The starting design is an antibody Fv modelled against a Toprim domain-containing protein from Ferroacidibacillus organovorans.

Target sequence: MRAVVIVEGKKDRERILPLLREDIDVLCTFGIPTHQRVMEIHARVQNDELFVFTDSDDVGKRIRGMLAEEFPEAIHLHTKREYDGVEHTPPEFLFQLFEKHEIAKT

Starting design: VH: QVQLQQPGAELVKPGASVKLSCKASGYTFTNYAMNWVKQRPGQGLEWIGNVNPDYGLANYNEKFKNKATLTVDTSSSTAYMQLSSLTSDDSAFYYCVRKLASRATYWGQGTLVTVSA VL: EIVMTQAAPSVPVTPGESVSISCRSSKSALTLFGFSNLNWFLQRPGQSPQLLIYRASNRASGVPDRFSGSGSETAFTLRTSRVEAEDVGVYYCMQSVQGLATFGSGTKLELK

A model of the two together, with the target as the first chain:
Amino acid sequence: MRAVVIVEGKKDRERILPLLREDIDVLCTFGIPTHQRVMEIHARVQNDELFVFTDSDDVGKRIRGMLAEEFPEAIHLHTKREYDGVEHTPPEFLFQLFEKHEIAKT
Amino acid sequence: QVQLQQPGAELVKPGASVKLSCKASGYTFTNYAMNWVKQRPGQGLEWIGNVNPDYGLANYNEKFKNKATLTVDTSSSTAYMQLSSLTSDDSAFYYCVRKLASRATYWGQGTLVTVSA
Amino acid sequence: EIVMTQAAPSVPVTPGESVSISCRSSKSALTLFGFSNLNWFLQRPGQSPQLLIYRASNRASGVPDRFSGSGSETAFTLRTSRVEAEDVGVYYCMQSVQGLATFGSGTKLELK
Repeated sequence: MRAVVIVEGKKDRERILPLLREDIDVLCTFGIPTHQRVMEIHARVQNDELFVFTDSDDVGKRIRGMLAEEFPEAIHLHTKREYDGVEHTPPEFLFQLFEKHEIAKT
Repeated sequence: QVQLQQPGAELVKPGASVKLSCKASGYTFTNYAMNWVKQRPGQGLEWIGNVNPDYGLANYNEKFKNKATLTVDTSSSTAYMQLSSLTSDDSAFYYCVRKLASRATYWGQGTLVTVSA
Repeated sequence: EIVMTQAAPSVPVTPGESVSISCRSSKSALTLFGFSNLNWFLQRPGQSPQLLIYRASNRASGVPDRFSGSGSETAFTLRTSRVEAEDVGVYYCMQSVQGLATFGSGTKLELK
């Protein structure tokens, strides 16, 4: 089954994409998402699994809250604050997180 | 194939508690929210709440936050709802529902809870 | 505090007819980003509810294309273009905004 992972920016996507199965989409919000961007997310998440994986800082938490209101049943993935964002999260931590949800690269 | 297995019926006494189970199979349990819905016989549907199966975080309809407790056991892929301080108003069908409003929505068969002295 | 009103408690139909079922929300069903989070369910006699339409106009898996949904904000319509015997049951609208879900009172579709 296909899945979508939402991150904030391009460097977050570049960090996680190599660690995910090839059938997993990674979409960026590029800051606070626009109506158009959210429409694109809705189109991609038809019957797919949806994961929100934004940073643990104030901006990332705000984006996560807005996405949680739009997608109330999205599954939330978290990095640790000490890693300073998804972009800098250790690959082993990311792999274990993705493996738990059966979305890790095989 | 997705399956949500619920016991068919529970007979309980007023004032007691009951813990209803919903055993999931055929999908990755941690990737889908689990919802609970009440329906009294011959009446409409009421949403009770949901739970994130990964962390066990629950959201509740205000009406039910002092009545229902939603939990999960990820090792057995089972969602639970405990109903406390039972009264006749709690006599109803209770459904577990994987995702409430998406193409991935799937309803259990429901458990009929009967509260009688 | 959201009330979902289905003004017609029952709608009698003849097989092959087109029918519309209405639903009205006491508050806007628009999400933060302006999408209508209004859903339609069918509960056939003795069965669990089945999702037909989500986010106002999207058909769920396995739902025939004779079903369609429309509307926005507070007023919504479910249509079925050729009623079949298997379409008999109670239709519920449900809005889910800000993590809360509220079902309508139901509209029974019955053969005359």

Residues are numbered sequentially along each chain, not by an antibody scheme. The heavy chain lies across target E49, F51, E73 and K100 to E102, while light CDR-L1 rests against the helices carrying target H35 to H42, M66 and E70. All structures and effects on binding here are model predictions, not measurements.

## Round 1

Problem: What does light T31A, in CDR-L1, do?

Solution: It scores far below the parent sequence. The threonine hydrogen-bonds to and packs against target E70. Alanine lacks the hydroxyl, and the model cannot place the variant reliably, suggesting that this bond helps anchor the loop.

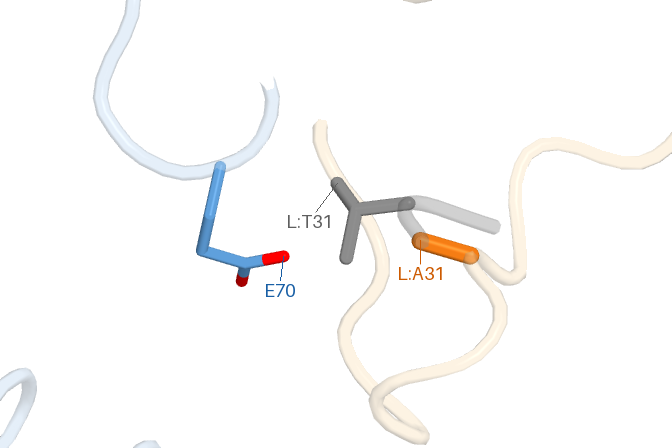
Light T31A near target E70, overlaid on the parent's pose, with the old side chain gray, the new orange and target residues blue. Dashes in these pictures mark polar contacts in a single prediction; only those that persist from model to model count as bonds in the text.

## Round 2

Problem: How does heavy Y32T, in CDR-H1, fare?

Solution: It ranks lower. Tyrosine hydrogen-bonds to and packs against target E49, whereas threonine only grazes E49 and I75, probably because it is too short. New bonds elsewhere, to target H76 and E73, do not compensate.

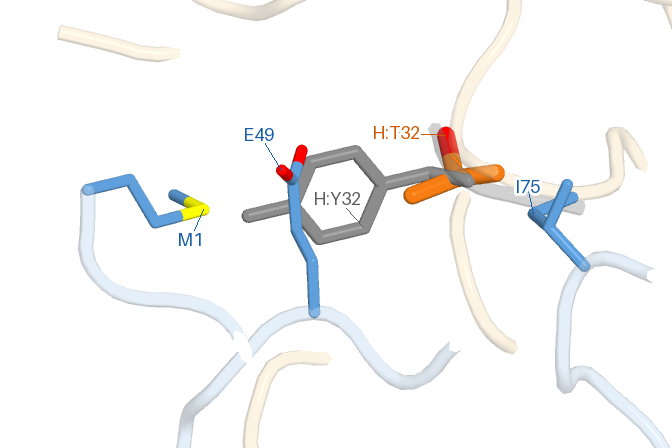
Heavy Y32T with target E49 and I75.

## Round 3

Problem: What happens with light F35I, in CDR-L1?

Solution: The score is about level, and the parent sequence stays. Phenylalanine covers target H35, V38, M39 and H42; isoleucine keeps only M39 and H42. A smaller hydrophobic group seems tolerable here.

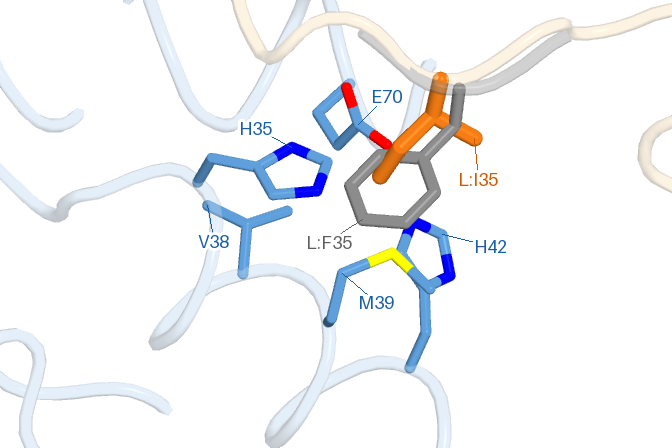
Light F35I with target H35, V38, M39 and H42.

## Round 4

Problem: What follows from heavy A33Y, in CDR-H1?

Solution: It is predicted to improve binding greatly and is carried forward. Alanine touches target E73, while tyrosine also reaches I75. The ring probably fills empty space against that hydrophobic side chain.

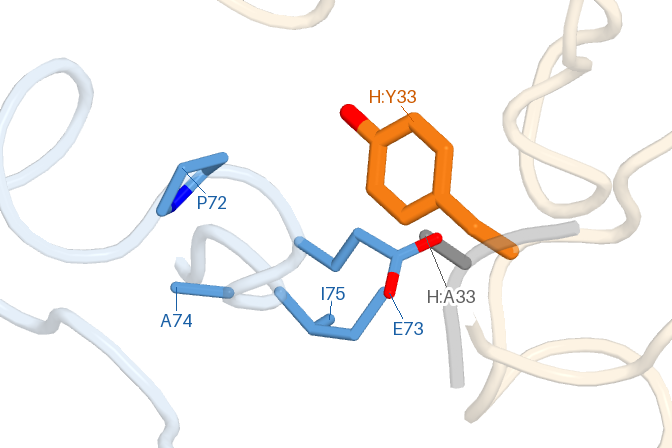
Heavy A33Y with target E73 and I75.

## Round 5

Problem: How do heavy T28V and light L32R fare together?

Solution: The pair scores above the parent sequence, and both changes are kept. In CDR-H1, valine packs on target E102 but gives up threonine's hydrogen bond. In CDR-L1, arginine retains leucine's contact with target M66 and adds a salt bridge to E69. That bridge is a plausible source of the gain, though neither change is isolated.

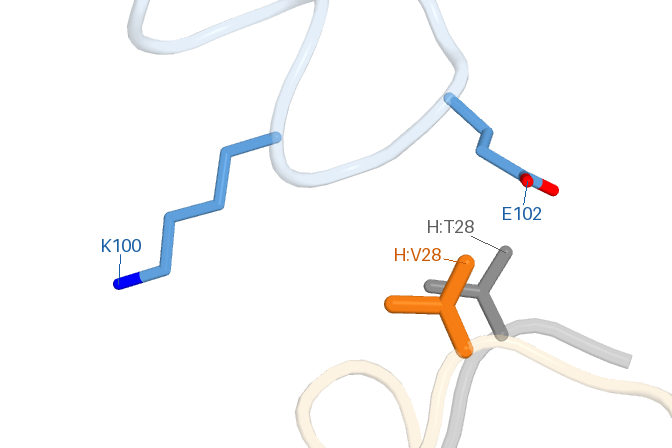
Heavy T28V with target K100 and E102.

## Round 6

Problem: What comes of heavy Y32R, heavy A104I and light Q98G?

Solution: This variant ranks higher and becomes the parent sequence. Heavy R32 replaces tyrosine's packing on target M1 and E49 with salt bridges to D48 and E49, a bond to the N47 backbone and continued E49 packing. Heavy K99 loses its own E49 bridge.

In CDR-H3, heavy I104 packs on target N47 and D48, where alanine touched E49. In CDR-L3, light G98 gives up a faint contact with target E69. Arginine suits the acidic patch, but credit belongs to the set.

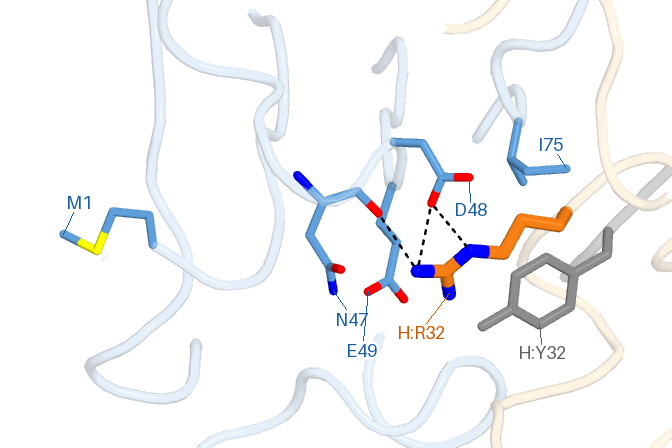
Heavy Y32R with target N47, D48 and E49.

## Round 7

Problem: What do heavy P53L, L100K and I104H do together?

Solution: They are predicted to impair binding severely. In the parent sequence, heavy P53 in CDR-H2 brushes target I75, the heavy L100 backbone in CDR-H3 bonds to target E73, and heavy I104 packs on target N47 and D48. The variant's placement is uncertain, so contacts cannot identify the cause.

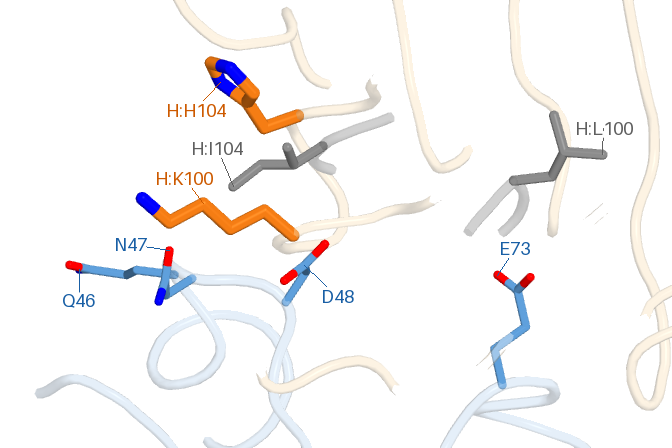
Heavy I104H and L100K, overlaid on the parent's pose, with target N47, D48 and E73.

## Round 8

Problem: How does heavy R103Q fare with light R32N and F35I?

Solution: By the model, this variant is less likely to bind. Heavy Q103, in CDR-H3, still packs on target Q46. Light N32 trades the salt bridge to target E69 for hydrogen bonds and leaves M66, while light I35 loses target V38 and H42. Heavy R32 also loses its salt bridges, so weaker charge pairing may contribute.

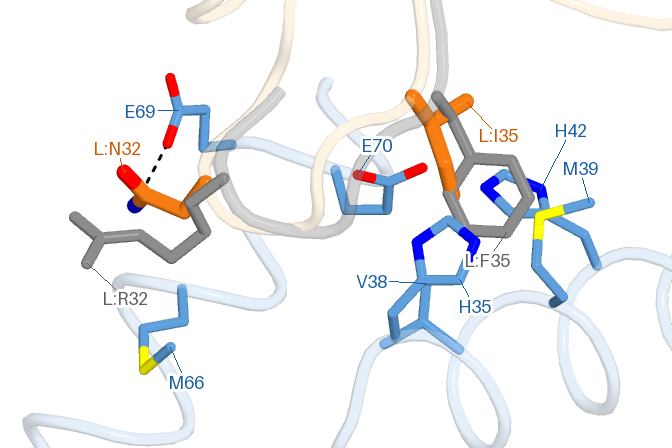
Light F35I and R32N with target V38, H42, M66 and E69.

## Round 9

Problem: What is the effect of light T31R, F35W and R55V?

Solution: The variant ranks far lower. Light R31 bonds to the target E69 backbone instead of E70, and the bulkier light W35 retains only target M39. In CDR-L2, light V55 loses arginine's hydrogen bond and packing with target H42. The light chain's hold on the helices apparently loosens.

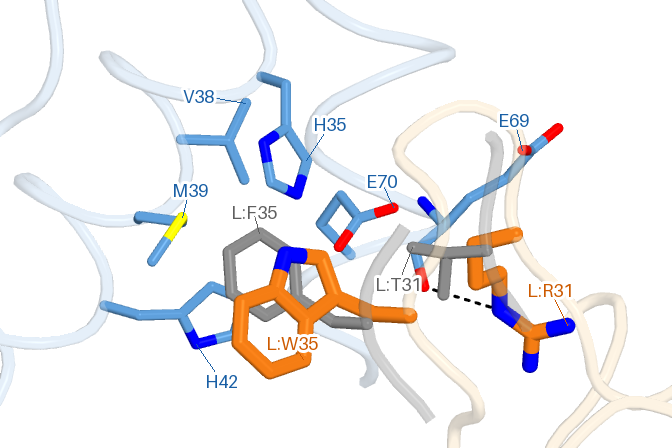
Light F35W and T31R with target M39, E69 and E70.

## Round 10

Problem: How do heavy N31H and R103S fare?

Solution: They score far below the parent sequence. In CDR-H1, histidine keeps asparagine's packing on target F51 and H101 but loses hydrogen bonds to the E49 and H101 side chains. Serine replaces arginine's packing on target Q46 with a bond to its backbone. Salt bridges to target D48 also disappear, so the polar network seems disturbed.

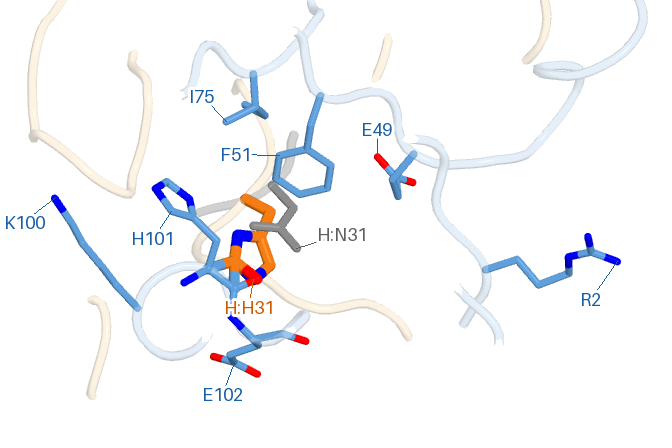
Heavy N31H with target E49, F51 and H101.

## Round 11

Problem: What does light R32F do alone?

Solution: The model finds it much less likely to bind. Phenylalanine still packs on target M66, and its backbone bonds to E69, but the salt bridge is gone. Heavy-chain bridges to target D48 and E49 vanish too. The positive charge may help position the whole Fv.

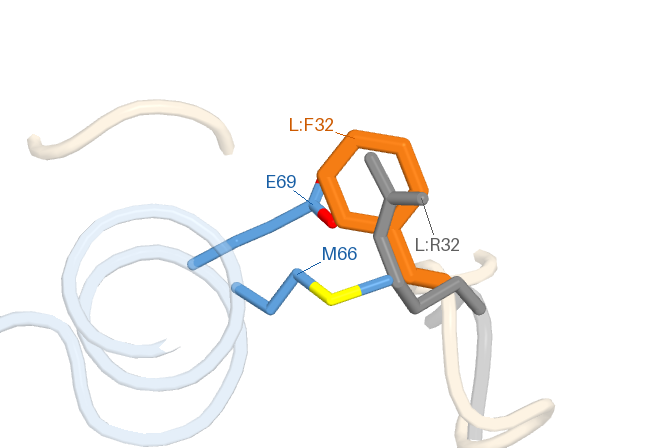
Light R32F with target M66 and E69.

## Round 12

Problem: What happens when heavy L100E joins light F35Y?

Solution: The pair ranks far lower. The model finds no dependable arrangement, leaving the cause open. Glutamate may be repelled by target E73, which the heavy L100 backbone binds, and tyrosine brings a hydroxyl to the partly hydrophobic patch around target V38 and M39.

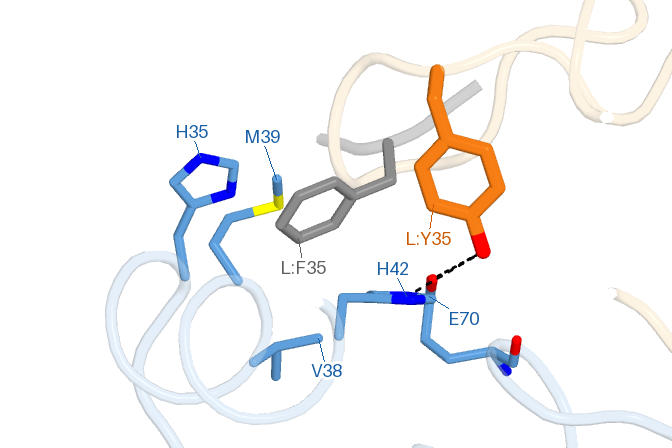
Light F35Y with target H35, V38, M39 and H42.

## Round 13

Problem: How does heavy L100Y fare with light N37K?

Solution: Together they are predicted to impair binding sharply. Heavy Y100 loses the backbone bond to target E73. In CDR-L1, light K37 packs on target E70 and bonds to its backbone, where asparagine hardly made contact. Heavy-chain salt bridges to target D48 and E49 are lost, perhaps because CDR-H3 shifts.

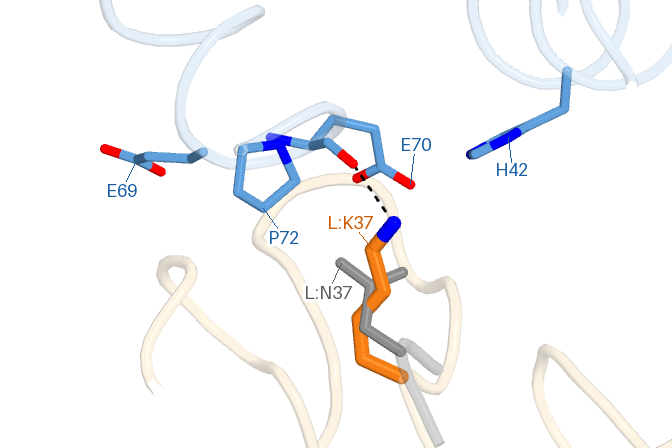
Light N37K with target E69, E70 and P72.

## Round 14

Problem: What does heavy T30V, in CDR-H1, do?

Solution: The ranking is essentially unchanged, and the change is not kept. Threonine skims target I75, K100 and H101, while valine packs on H101. This peripheral contact appears to add little.

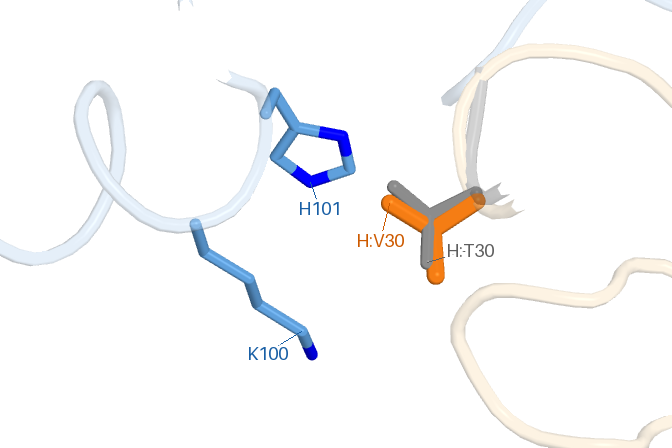
Heavy T30V with target K100 and H101.

## Round 15

Problem: What comes of heavy D54Y, heavy L100R and light R32L?

Solution: This set scores far below the parent sequence. It removes the charges that pair heavy D54, in CDR-H2, with target K100 and light R32 with target E69, and alters the residue whose backbone binds target E73. Those losses may matter, but the model is too unsure of the complex to show new contacts.

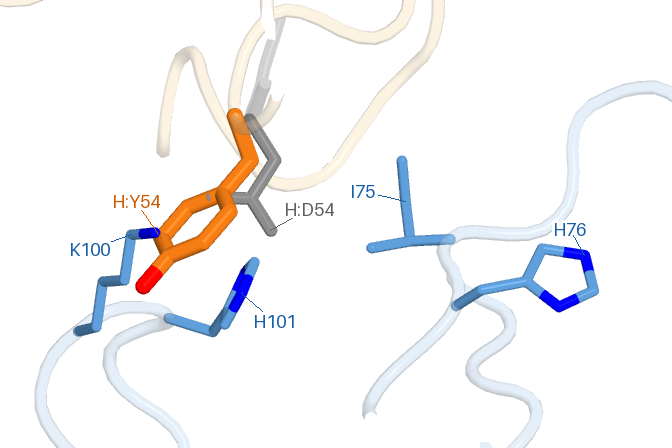
Heavy D54Y, overlaid on the parent's pose, with target K100 and H101.

## Round 16

Problem: How do heavy L100E, heavy R103G and light R32L fare?

Solution: Binding is predicted to be much poorer. Heavy E100 touches target N47 instead of bonding to E73, and heavy G103 leaves target Q46. Light L32 packs on target M66 and E69 without a salt bridge. Heavy K99 gains a bridge to target E73, which apparently cannot offset these losses and those at D48 and E49.

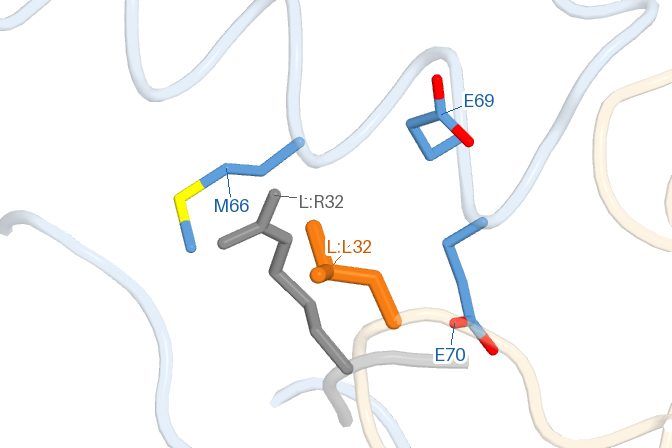
Light R32L with target M66 and E69.

## Round 17

Problem: What do the reversions heavy V28T, heavy Y33A and light R32L do?

Solution: They rank far lower. Heavy T28 regains its hydrogen bond to target E102, but heavy A33 no longer holds target E73 and I75, and light L32 meets target E69 only through a backbone bond. This fits the earlier evidence for the ring and the charge.

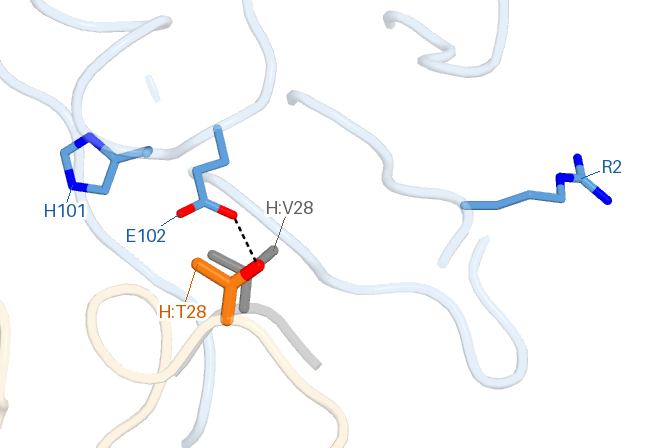
Heavy V28T with target H101 and E102.

## Round 18

Problem: What is the effect of heavy Y33F?

Solution: It scores about the same, so tyrosine stays. Phenylalanine packs on target E73 and I75 just as tyrosine does, suggesting that the ring matters and the hydroxyl is dispensable.

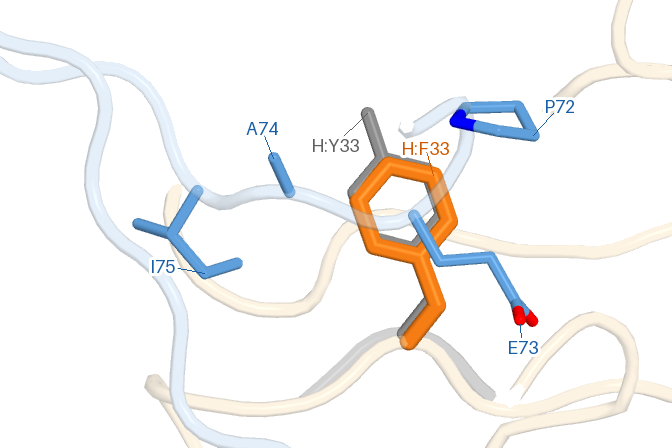
Heavy Y33F with target E73 and I75.

## What the target wants

The best design comes from round 6 and ranks far above the start, with a confidently predicted interface. It carries heavy T28V, Y32R, A33Y and A104I, and light L32R and Q98G.

Final design: VH: QVQLQQPGAELVKPGASVKLSCKASGYVFTNRYMNWVKQRPGQGLEWIGNVNPDYGLANYNEKFKNKATLTVDTSSSTAYMQLSSLTSDDSAFYYCVRKLASRITYWGQGTLVTVSA VL: EIVMTQAAPSVPVTPGESVSISCRSSKSALTRFGFSNLNWFLQRPGQSPQLLIYRASNRASGVPDRFSGSGSETAFTLRTSRVEAEDVGVYYCMQSVGGLATFGSGTKLELK

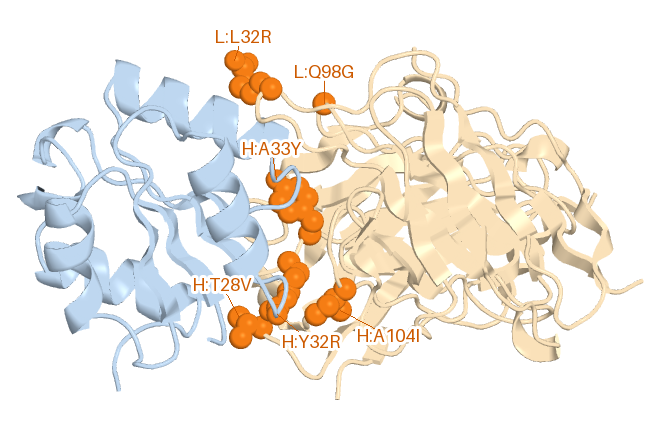
The final complex, with the target pale blue, the binder pale orange and changed side chains as orange spheres.

The predictions favor an aromatic ring at heavy 33 against target E73 and I75, arginine at light 32 beside target E69, and threonine at light 31 bonding to target E70. Arginine at heavy 32 also appears to suit target D48 and E49, although it arrives with other changes. Light F33 and F35 supply hydrophobic packing on the helices, with isoleucine tolerated at light 35 in the starting design.

The predictions also favor retaining heavy N31 for hydrogen bonds, heavy D54 opposite target K100, heavy L100 beside target E73 and light R55 against target H42, though these are only altered in combinations. They argue against a short side chain at heavy 32 or 33, removing the light 31 hydroxyl, or losing the positive charge at light 32.